# Fitting a minibinder to a Hyphomicrobiales DNA breaking-rejoining protein

The surface this binder covers, on a DNA breaking-rejoining protein from Hyphomicrobiales, is built from strands, loops and short helices. Tyrosines, methionines and an isoleucine give it a hydrophobic face, while aspartates and glutamates add negative charge.

Target sequence: MKRSMSRAAVCVLLAWLPSAAGAQKTQTVRFPAGPTGTTIEASVTGDSYADYKLAVRSGQVMRVTLDPETVYFNILPPGSEGEAIFIGSMEGGSFSGTLSMDGIYTIRVYQMGAAADEGRTRGFTIDVGVK

Starting binder, a helical design of 67 residues: MSDRERRALRLLRQVMRDMGVSPRDARRIERHFIRHKLGAGVAGLPDEEAKAFLRRLVRAYLAADNQ

Backbone model:
């Protein structure tokens, strides 16, 4: 993977095939310079979760929106194994904020309640931008 | 399991008892809480602030359960 600092958009996807119930998938998302974002269509099943990792510099503003409202996301700062700066099930389906740390942030997408317990699969669209 | 995680689970169970959450729902909420390591969100908070956060989390879970 290679990227020019001034103009290149590069998405690096790190896919991890789930091997059992509760498995997770991890993808790396990179953004071009400026306010450009990326949109990802995917799905989540049961009580598994999908992680989208983004390299960020302190002071950048991240924007995340997720649809439908029955799928949730949390934002984990660098180094977190679960601690979140945004908990979507409590705070809603959109985030916009200045990030305070350099490093890899994780957007963790999940279901909860009956959908998770019953093993349902839900599609979602997530739109992520960093400027 | 760390002392911080153990404390978080103790407070969560107290909150769920106080709210009258059924034993079945309490087990489901606890599993979700552990799986997503939500206990980290109350680390360093005084007990009453931690319980307030945990009440919001329980309410959010139960609201999602009706979808």
């Amino acid at each position: 993977m290679k990227r020019s600092m001034s103009r290149a958009a590069v998405c690096v996807l790190l896919a991890w095939l789930p091997s059992a119930a509760g498995a997770q998938k991890t993808q790396t998302v990179r953004f071009p310079a400026g306010p450009t974002g990326t949109t990802i269509e995917a799905s989540v099943t049961g009580d598994s979760y999908a992680d989208y990792k983004l390299a960020v510099r302190s002071g950048q503003v991240m924007r995340v929106t997720l649809d439908p409202e029955t799928v949730y996301f949390n934002i984990l700062p660098p180094g977190s194994e679960g601690e979140a700066i945004f908990i979507g099930s409590m705070e809603g389906g959109s985030f916009s904020g200045t990030l305070s740390m350099d490093g890899i942030y994780t957007i963790r997408v999940y279901q909860m309640g009956a959908a998770a317990d019953e093993g349902r699969t839900r599609g979602f669209t997530i739109d992520v931008g960093v400027k | 399991m760390s002392d911080r995680e153990r404390r978080a689970l103790r407070l969560l169970r107290q909150v769920m008892r106080d709210m009258g959450v059924s034993p079945r729902d309490a087990r489901r909420i606890e599993r979700h809480f552990i799986r997503h390591k939500l206990g980290a969100g109350v680390a360093g908070l005084p007990d009453e602030e931690a319980k307030a956060f945990l009440r919001r989390l329980v309410r959010a879970y139960l609201a999602a359960d009706n979808q």

All the structures and binding outcomes here come from computation, and none has been measured.

At the start, the binder's helix 2 lies against target Y49, Y110 and M112 and forms salt bridges with target D117. Helix 3 meets target E83, and helix 4 runs from target I87 and M90 across to Y72, M112 and G113. Each step edits the working design, the best one so far, and is judged against it. Edits always name binder residues.

## Step 1: H32Y + Y61G

H32, on helix 2, rests against target Y110 and M112, while Y61, on helix 4, covers target M112 and G113. With both replaced, the modelled interaction gets much weaker.

Y32 hydrogen-bonds to target D47 and touches M112 and A116, but leaves Y110. G61 only grazes target M112. Either loss could matter, and this pair cannot separate them.

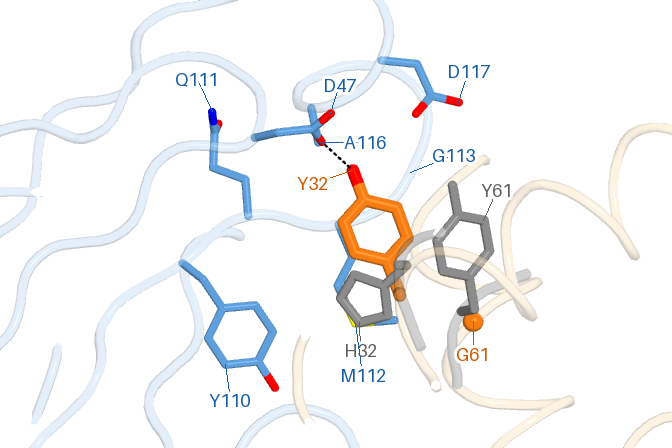
H32Y + Y61G, with old side chains in gray, new in orange, and target residues, including D47, Y110, M112 and A116, in blue. The close-ups each come from a single predicted structure, whose polar contacts are dashed; some don't hold up in repeat predictions, and the text doesn't count them.

## Step 2: Y61T

Now only the tyrosine over target M112 and G113 changes, to threonine. Again the modelled interaction is far weaker.

T61 still reaches target M112 but no longer G113. A short, branched side chain probably cannot replace a flat ring lying across a methionine and the exposed backbone of a glycine.

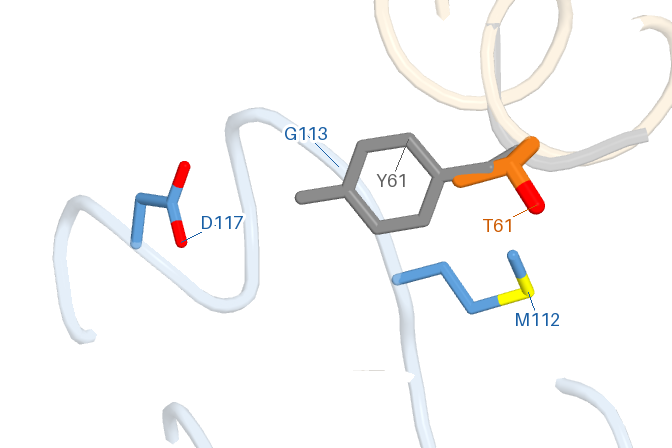
Y61T beside target M112, G113 and D117.

## Step 3: R56Y

R56, on helix 4, leans on target M90. Putting tyrosine there weakens the modelled interaction.

Y56 touches the same methionine, so the contacts do not explain the loss. A rigid ring may be harder to accommodate than a flexible arginine.

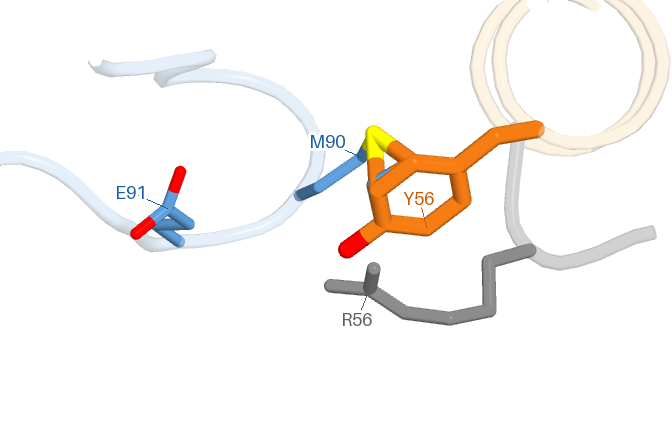
R56Y near target M90 and E91.

## Step 4: Y61A

Alanine takes the place of the ring that covers target M112 and G113. The modelled interaction becomes much weaker.

The binder cannot be placed reliably on the target, so there are no new contacts to read. Since alanine suits a helix well, the missing ring is a likelier cause than a disturbed helix.

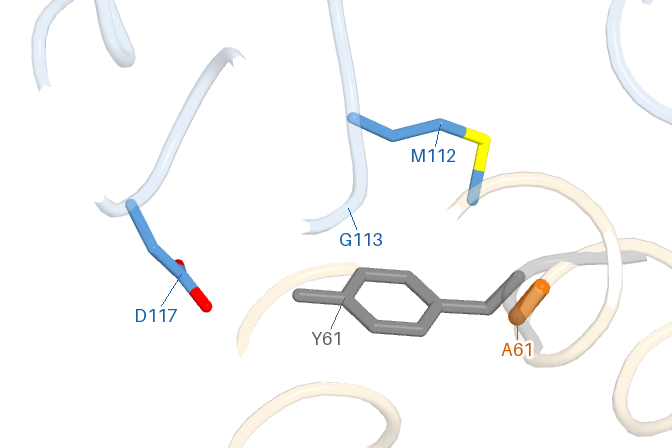
Y61A with target M112, G113 and D117.

## Step 5: Q67I

The binder's C-terminal Q67 touches target T70 and hydrogen-bonds to Y72. Swapping it for isoleucine leaves the modelled interaction about the same, and the edit is not kept.

I67 stays against target T70, and its backbone hydrogen-bonds to target R120 and R122. These bonds may offset the lost one, or a mobile chain end may simply contribute little.

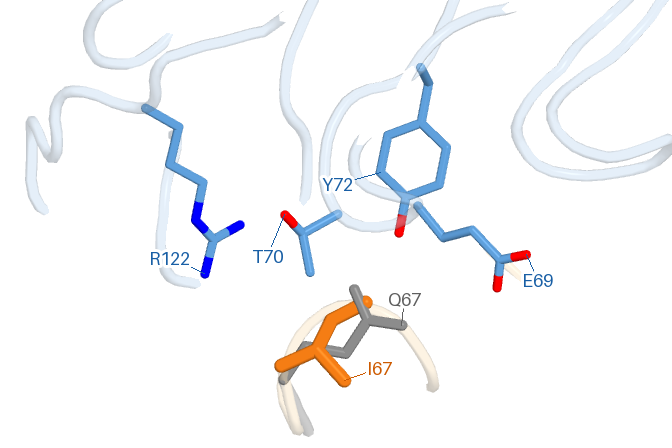
Q67I among target E69, T70, Y72 and R122.

## Step 6: A64V + Q67D

A64, on helix 4, sits against target Y72 and M112, and Q67 meets target T70 and Y72. Together the edits make the modelled interaction far weaker, so the starting binder remains the working design.

V64 keeps alanine's partners, but D67 has no lasting contact, and binder D65 loses its hydrogen bond to the backbone of target A114. Valine's bulk may displace the end of the helix, although the aspartate could also be responsible.

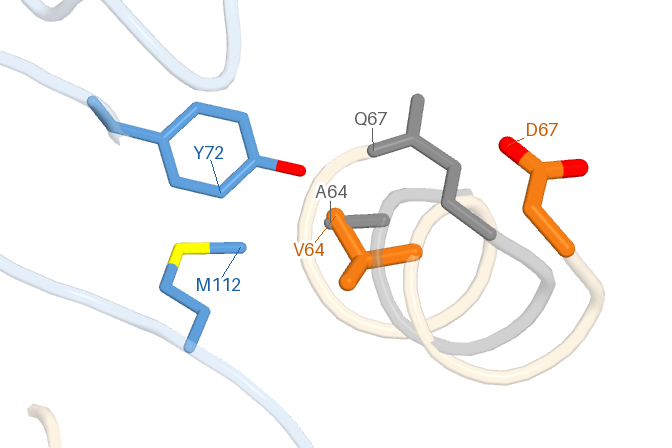
A64V + Q67D by target Y72 and M112, with the old binder laid onto the new pose.

## Step 7: G41Q

G41, on helix 3, has no persistent contact with the target. With glutamine here the modelled interaction gets stronger, and G41Q enters the working design.

Q41 lies against target E83, A84 and I87 and hydrogen-bonds to the backbone of A84. Binder L57 also comes into contact with target M90. Glutamine seems to fill unused space, its methylenes supplying packing and its amide finding a backbone partner.

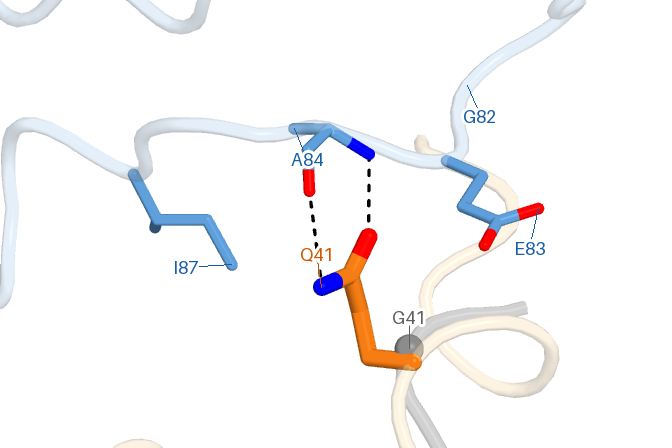
G41Q with target G82, E83, A84 and I87.

## Step 8: R56D

The arginine against target M90 becomes aspartate, reversing its charge. The modelled interaction is essentially unchanged, and R56 stays.

D56 hardly reaches the methionine, which suggests that neither this contact nor the positive charge contributes much.

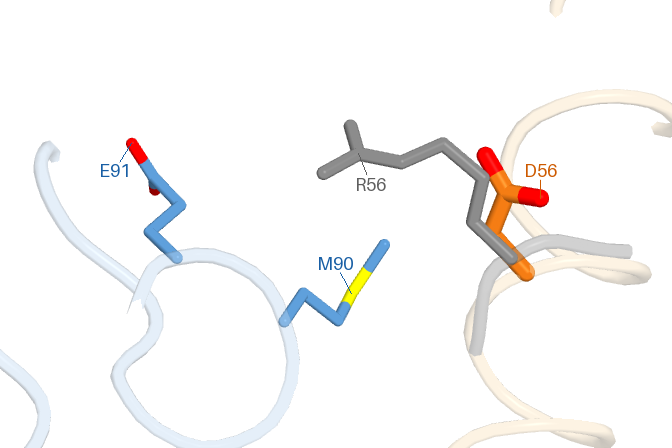
R56D next to target M90 and E91.

## Step 9: Y61W

In the working design, Y61 covers target M112 and G113 and also hydrogen-bonds to the G113 backbone. Tryptophan strengthens the modelled interaction and is carried forward.

W61 touches the same residues without the hydrogen bond. Given the losses with threonine and alanine, broad aromatic surface is probably what counts here, and an indole offers more of it.

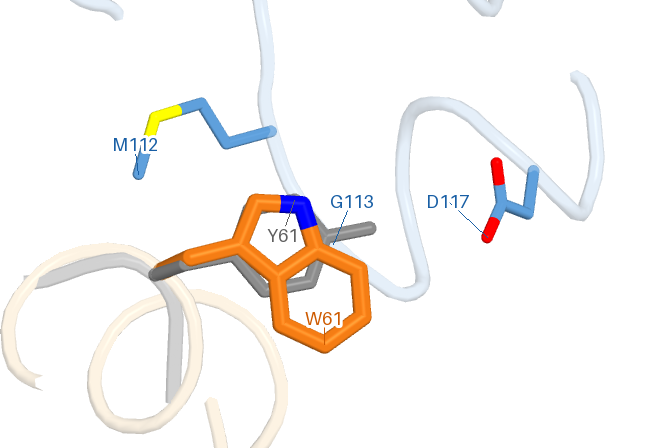
Y61W alongside target M112, G113 and D117.

## Step 10: A64M

Methionine replaces the alanine tucked against target Y72 and M112. The result is a much weaker modelled interaction.

M64 retains those neighbours, but binder A60 leaves target S89, and binder Q67 loses target T70 and Y72. The helix probably approaches too closely here to admit a larger side chain, which would also fit step 6.

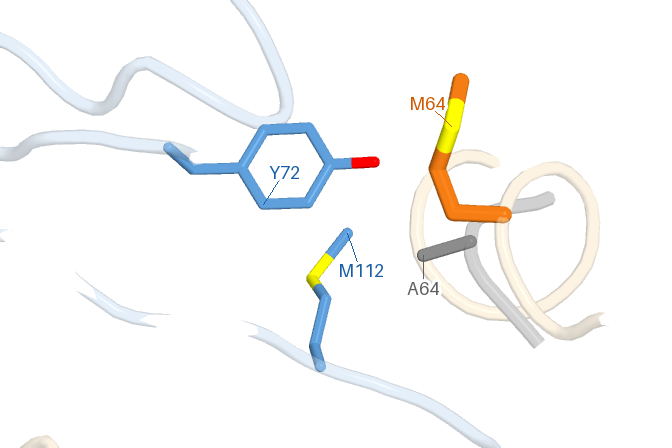
A64M against target Y72 and M112.

## Step 11: Q14E + H36M

Q14, on helix 1, does not engage the target, while H36, on helix 2, now rests on target Y110. The modelled interaction gets stronger, and both edits join the working design.

M36 contacts target R108 as well as Y110, E14 remains off the interface, and binder Q67 slips from target T70. A flexible methionine could fit well along the tyrosine ring and the arginine's aliphatic stem. That is the more visible explanation, but neither edit is tested alone.

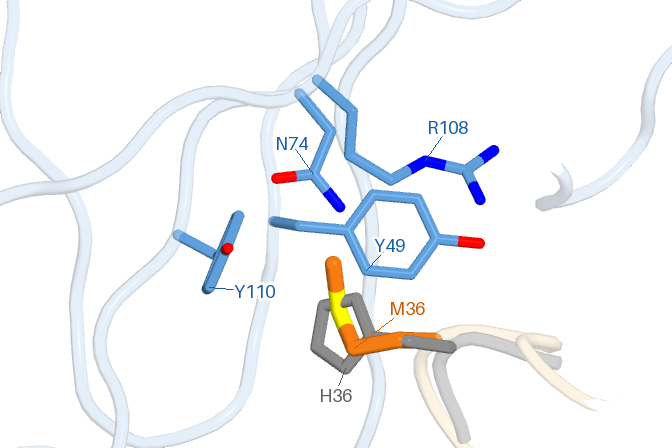
H36M among target Y49, N74, R108 and Y110.

## Step 12: R56V

R56, still beside target M90, becomes valine. This makes no appreciable difference to the modelled interaction, so arginine is retained.

V56 keeps the methionine contact. The position appears tolerant of quite different side chains, with only the bulky tyrosine carrying a cost.

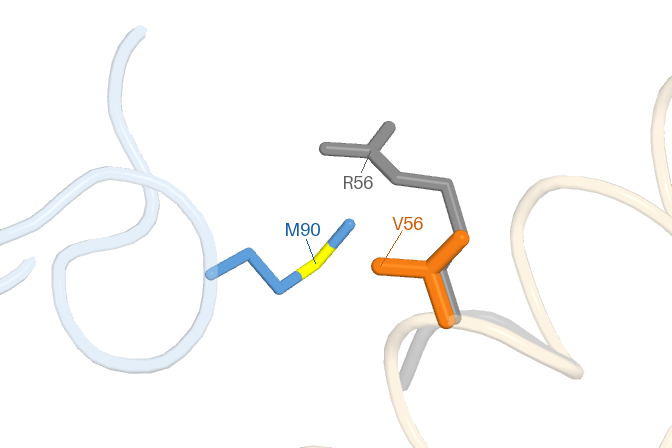
R56V beside target M90.

## Step 13: R59E

R59 lies on helix 4 without a regular partner on the target. When it becomes glutamate, the modelled interaction holds level, and the edit is left behind.

E59 finds no partner either, so its charge is probably too distant to matter.

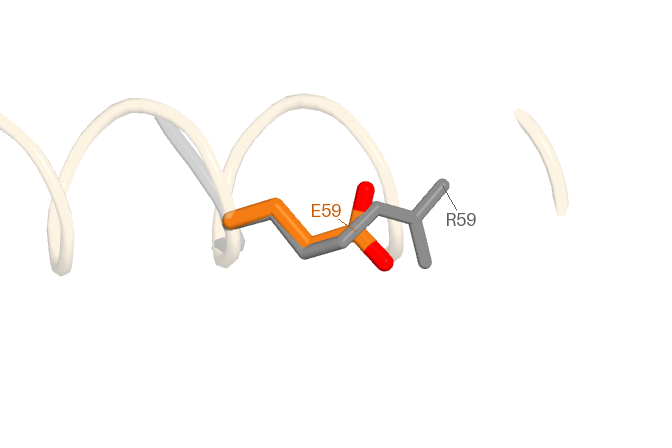
R59E, with no target residue close enough to draw.

## Step 14: Q67R

The terminal glutamine, hydrogen-bonded to target Y72, changes to arginine. The modelled interaction is about as strong as before, and Q67 remains.

R67 touches target E69 and T70, forms a salt bridge with E69, and hydrogen-bonds through its backbone to target R122. As in step 5, new contacts bring no net gain, perhaps because they compete with water and must pin down a flexible end.

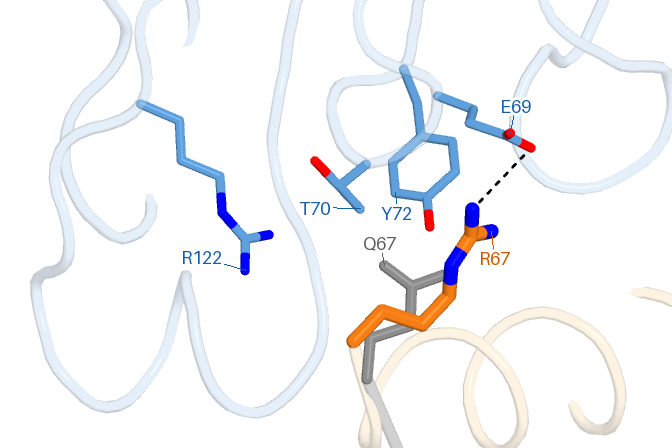
Q67R with target E69, T70, Y72 and R122.

## Step 15: F53G

F53, on helix 4, nestles against target I87 and M90. Cutting it back to glycine makes the modelled interaction weaker.

G53 holds on to neither residue. Lost hydrophobic packing is the likely cause, and glycine may also loosen the helix.

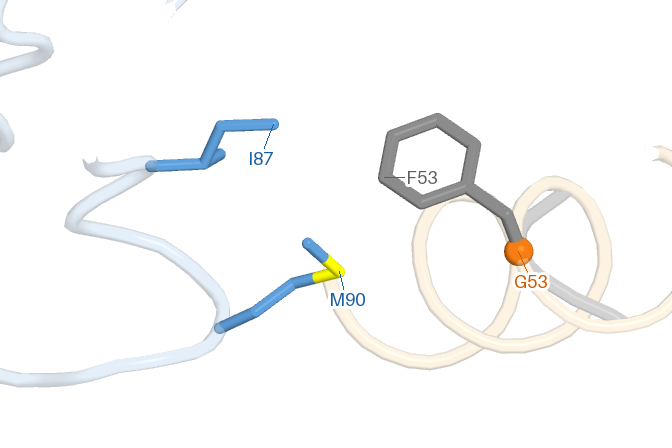
F53G near target I87 and M90.

## Step 16: A40Q

A40, on helix 3, touches target E83. With glutamine in its place the modelled interaction stays roughly where it was, and alanine is kept.

Q40 meets the same glutamate, while binder Q41 loses its packing against target A84. The longer side chain seems to find nothing more to use.

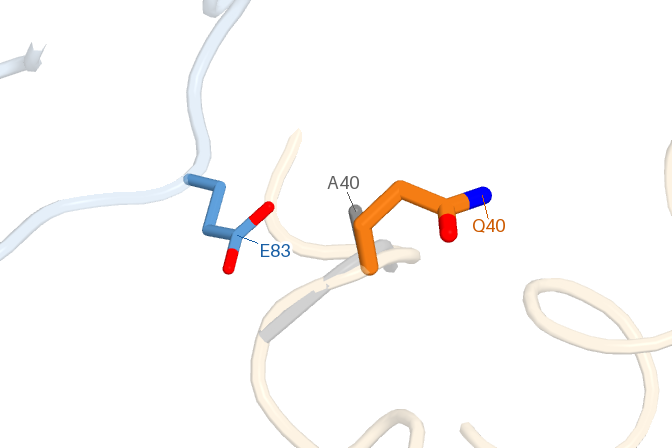
A40Q next to target E83.

## Step 17: K37A + Q41I

K37, in a binder loop, lies against target E81. Q41 contacts target E83, A84 and I87 and hydrogen-bonds to the A84 backbone. Editing both gives a weaker modelled interaction.

A37 only brushes target E81, G82 and E83, and I41 keeps just target I87. Isoleucine cannot make glutamine's hydrogen bond, and alanine removes a positive charge beside an acidic loop. Either could explain the decline.

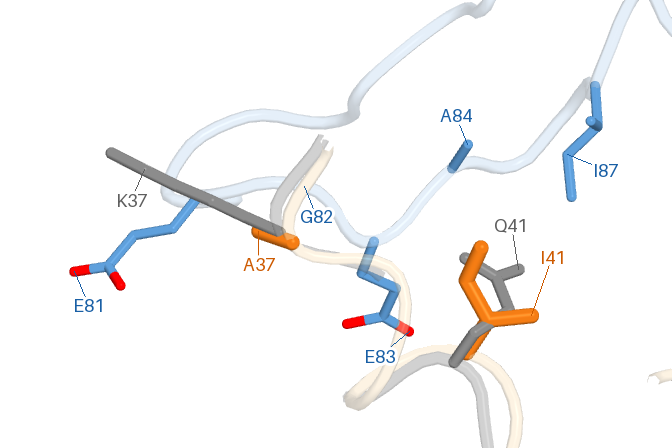
K37A + Q41I along target E81, G82, E83, A84 and I87.

## Step 18: H32L + K37L

Leucine replaces both H32, which touches target Y110 and M112, and K37, which touches target E81. The modelled interaction weakens sharply, and the working design stands.

L32 keeps target M112 but loses Y110, as Y32 did in step 1. L37 still meets target E81, without a complementary charge. Both losses are plausible causes, and their shares are unknown.

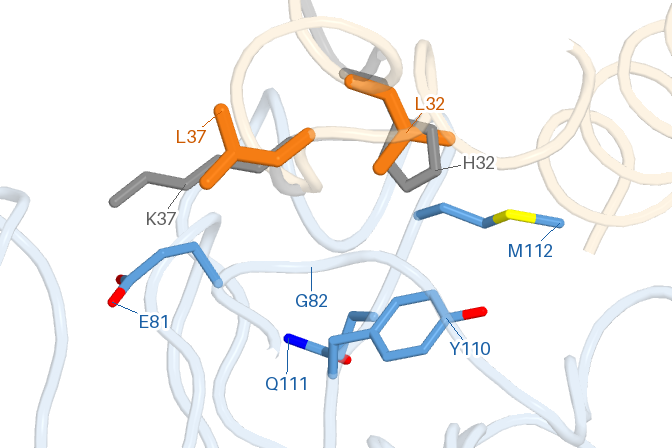
H32L + K37L with target E81, G82, Y110, Q111 and M112.

## The final design

The best design overall carries Q14E + H36M + G41Q + Y61W. Its modelled interaction is much stronger than the starting binder's, and its interface is predicted with confidence.

Final sequence: MSDRERRALRLLREVMRDMGVSPRDARRIERHFIRMKLGAQVAGLPDEEAKAFLRRLVRAWLAADNQ

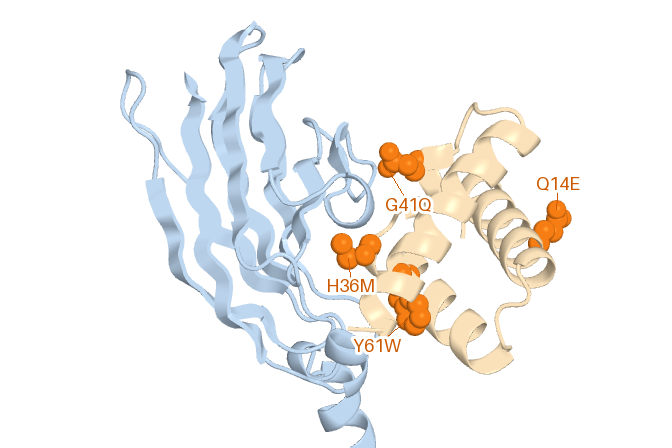
The whole final complex, with the target in pale blue, the binder in pale orange, and side chains that differ from the start as orange spheres.

## What this target wants from a binder

On helix 4, the predictions favour a large aromatic at binder position 61 over target M112 and G113, with tryptophan the best of those tried. They also favour a small alanine at 64 against target Y72 and M112, and a hydrophobic side chain such as phenylalanine at 53 against target I87 and M90. On helix 3, they favour glutamine at 41, which can both pack and hydrogen-bond to the backbone of target A84.

With less certainty, because the evidence comes from paired edits, they favour histidine at 32 and methionine at 36 around target Y110, and lysine at 37 beside target E81. Binder R28 and R31 form salt bridges with target D117, and binder R35 and D65 hydrogen-bond to the target backbone, but their importance is untested.

The predictions argue against small residues at 61, glycine at 53, added bulk at 64 and tyrosine at 56. The other single edits at 40, 56, 59 and 67 change little, even when they add a salt bridge.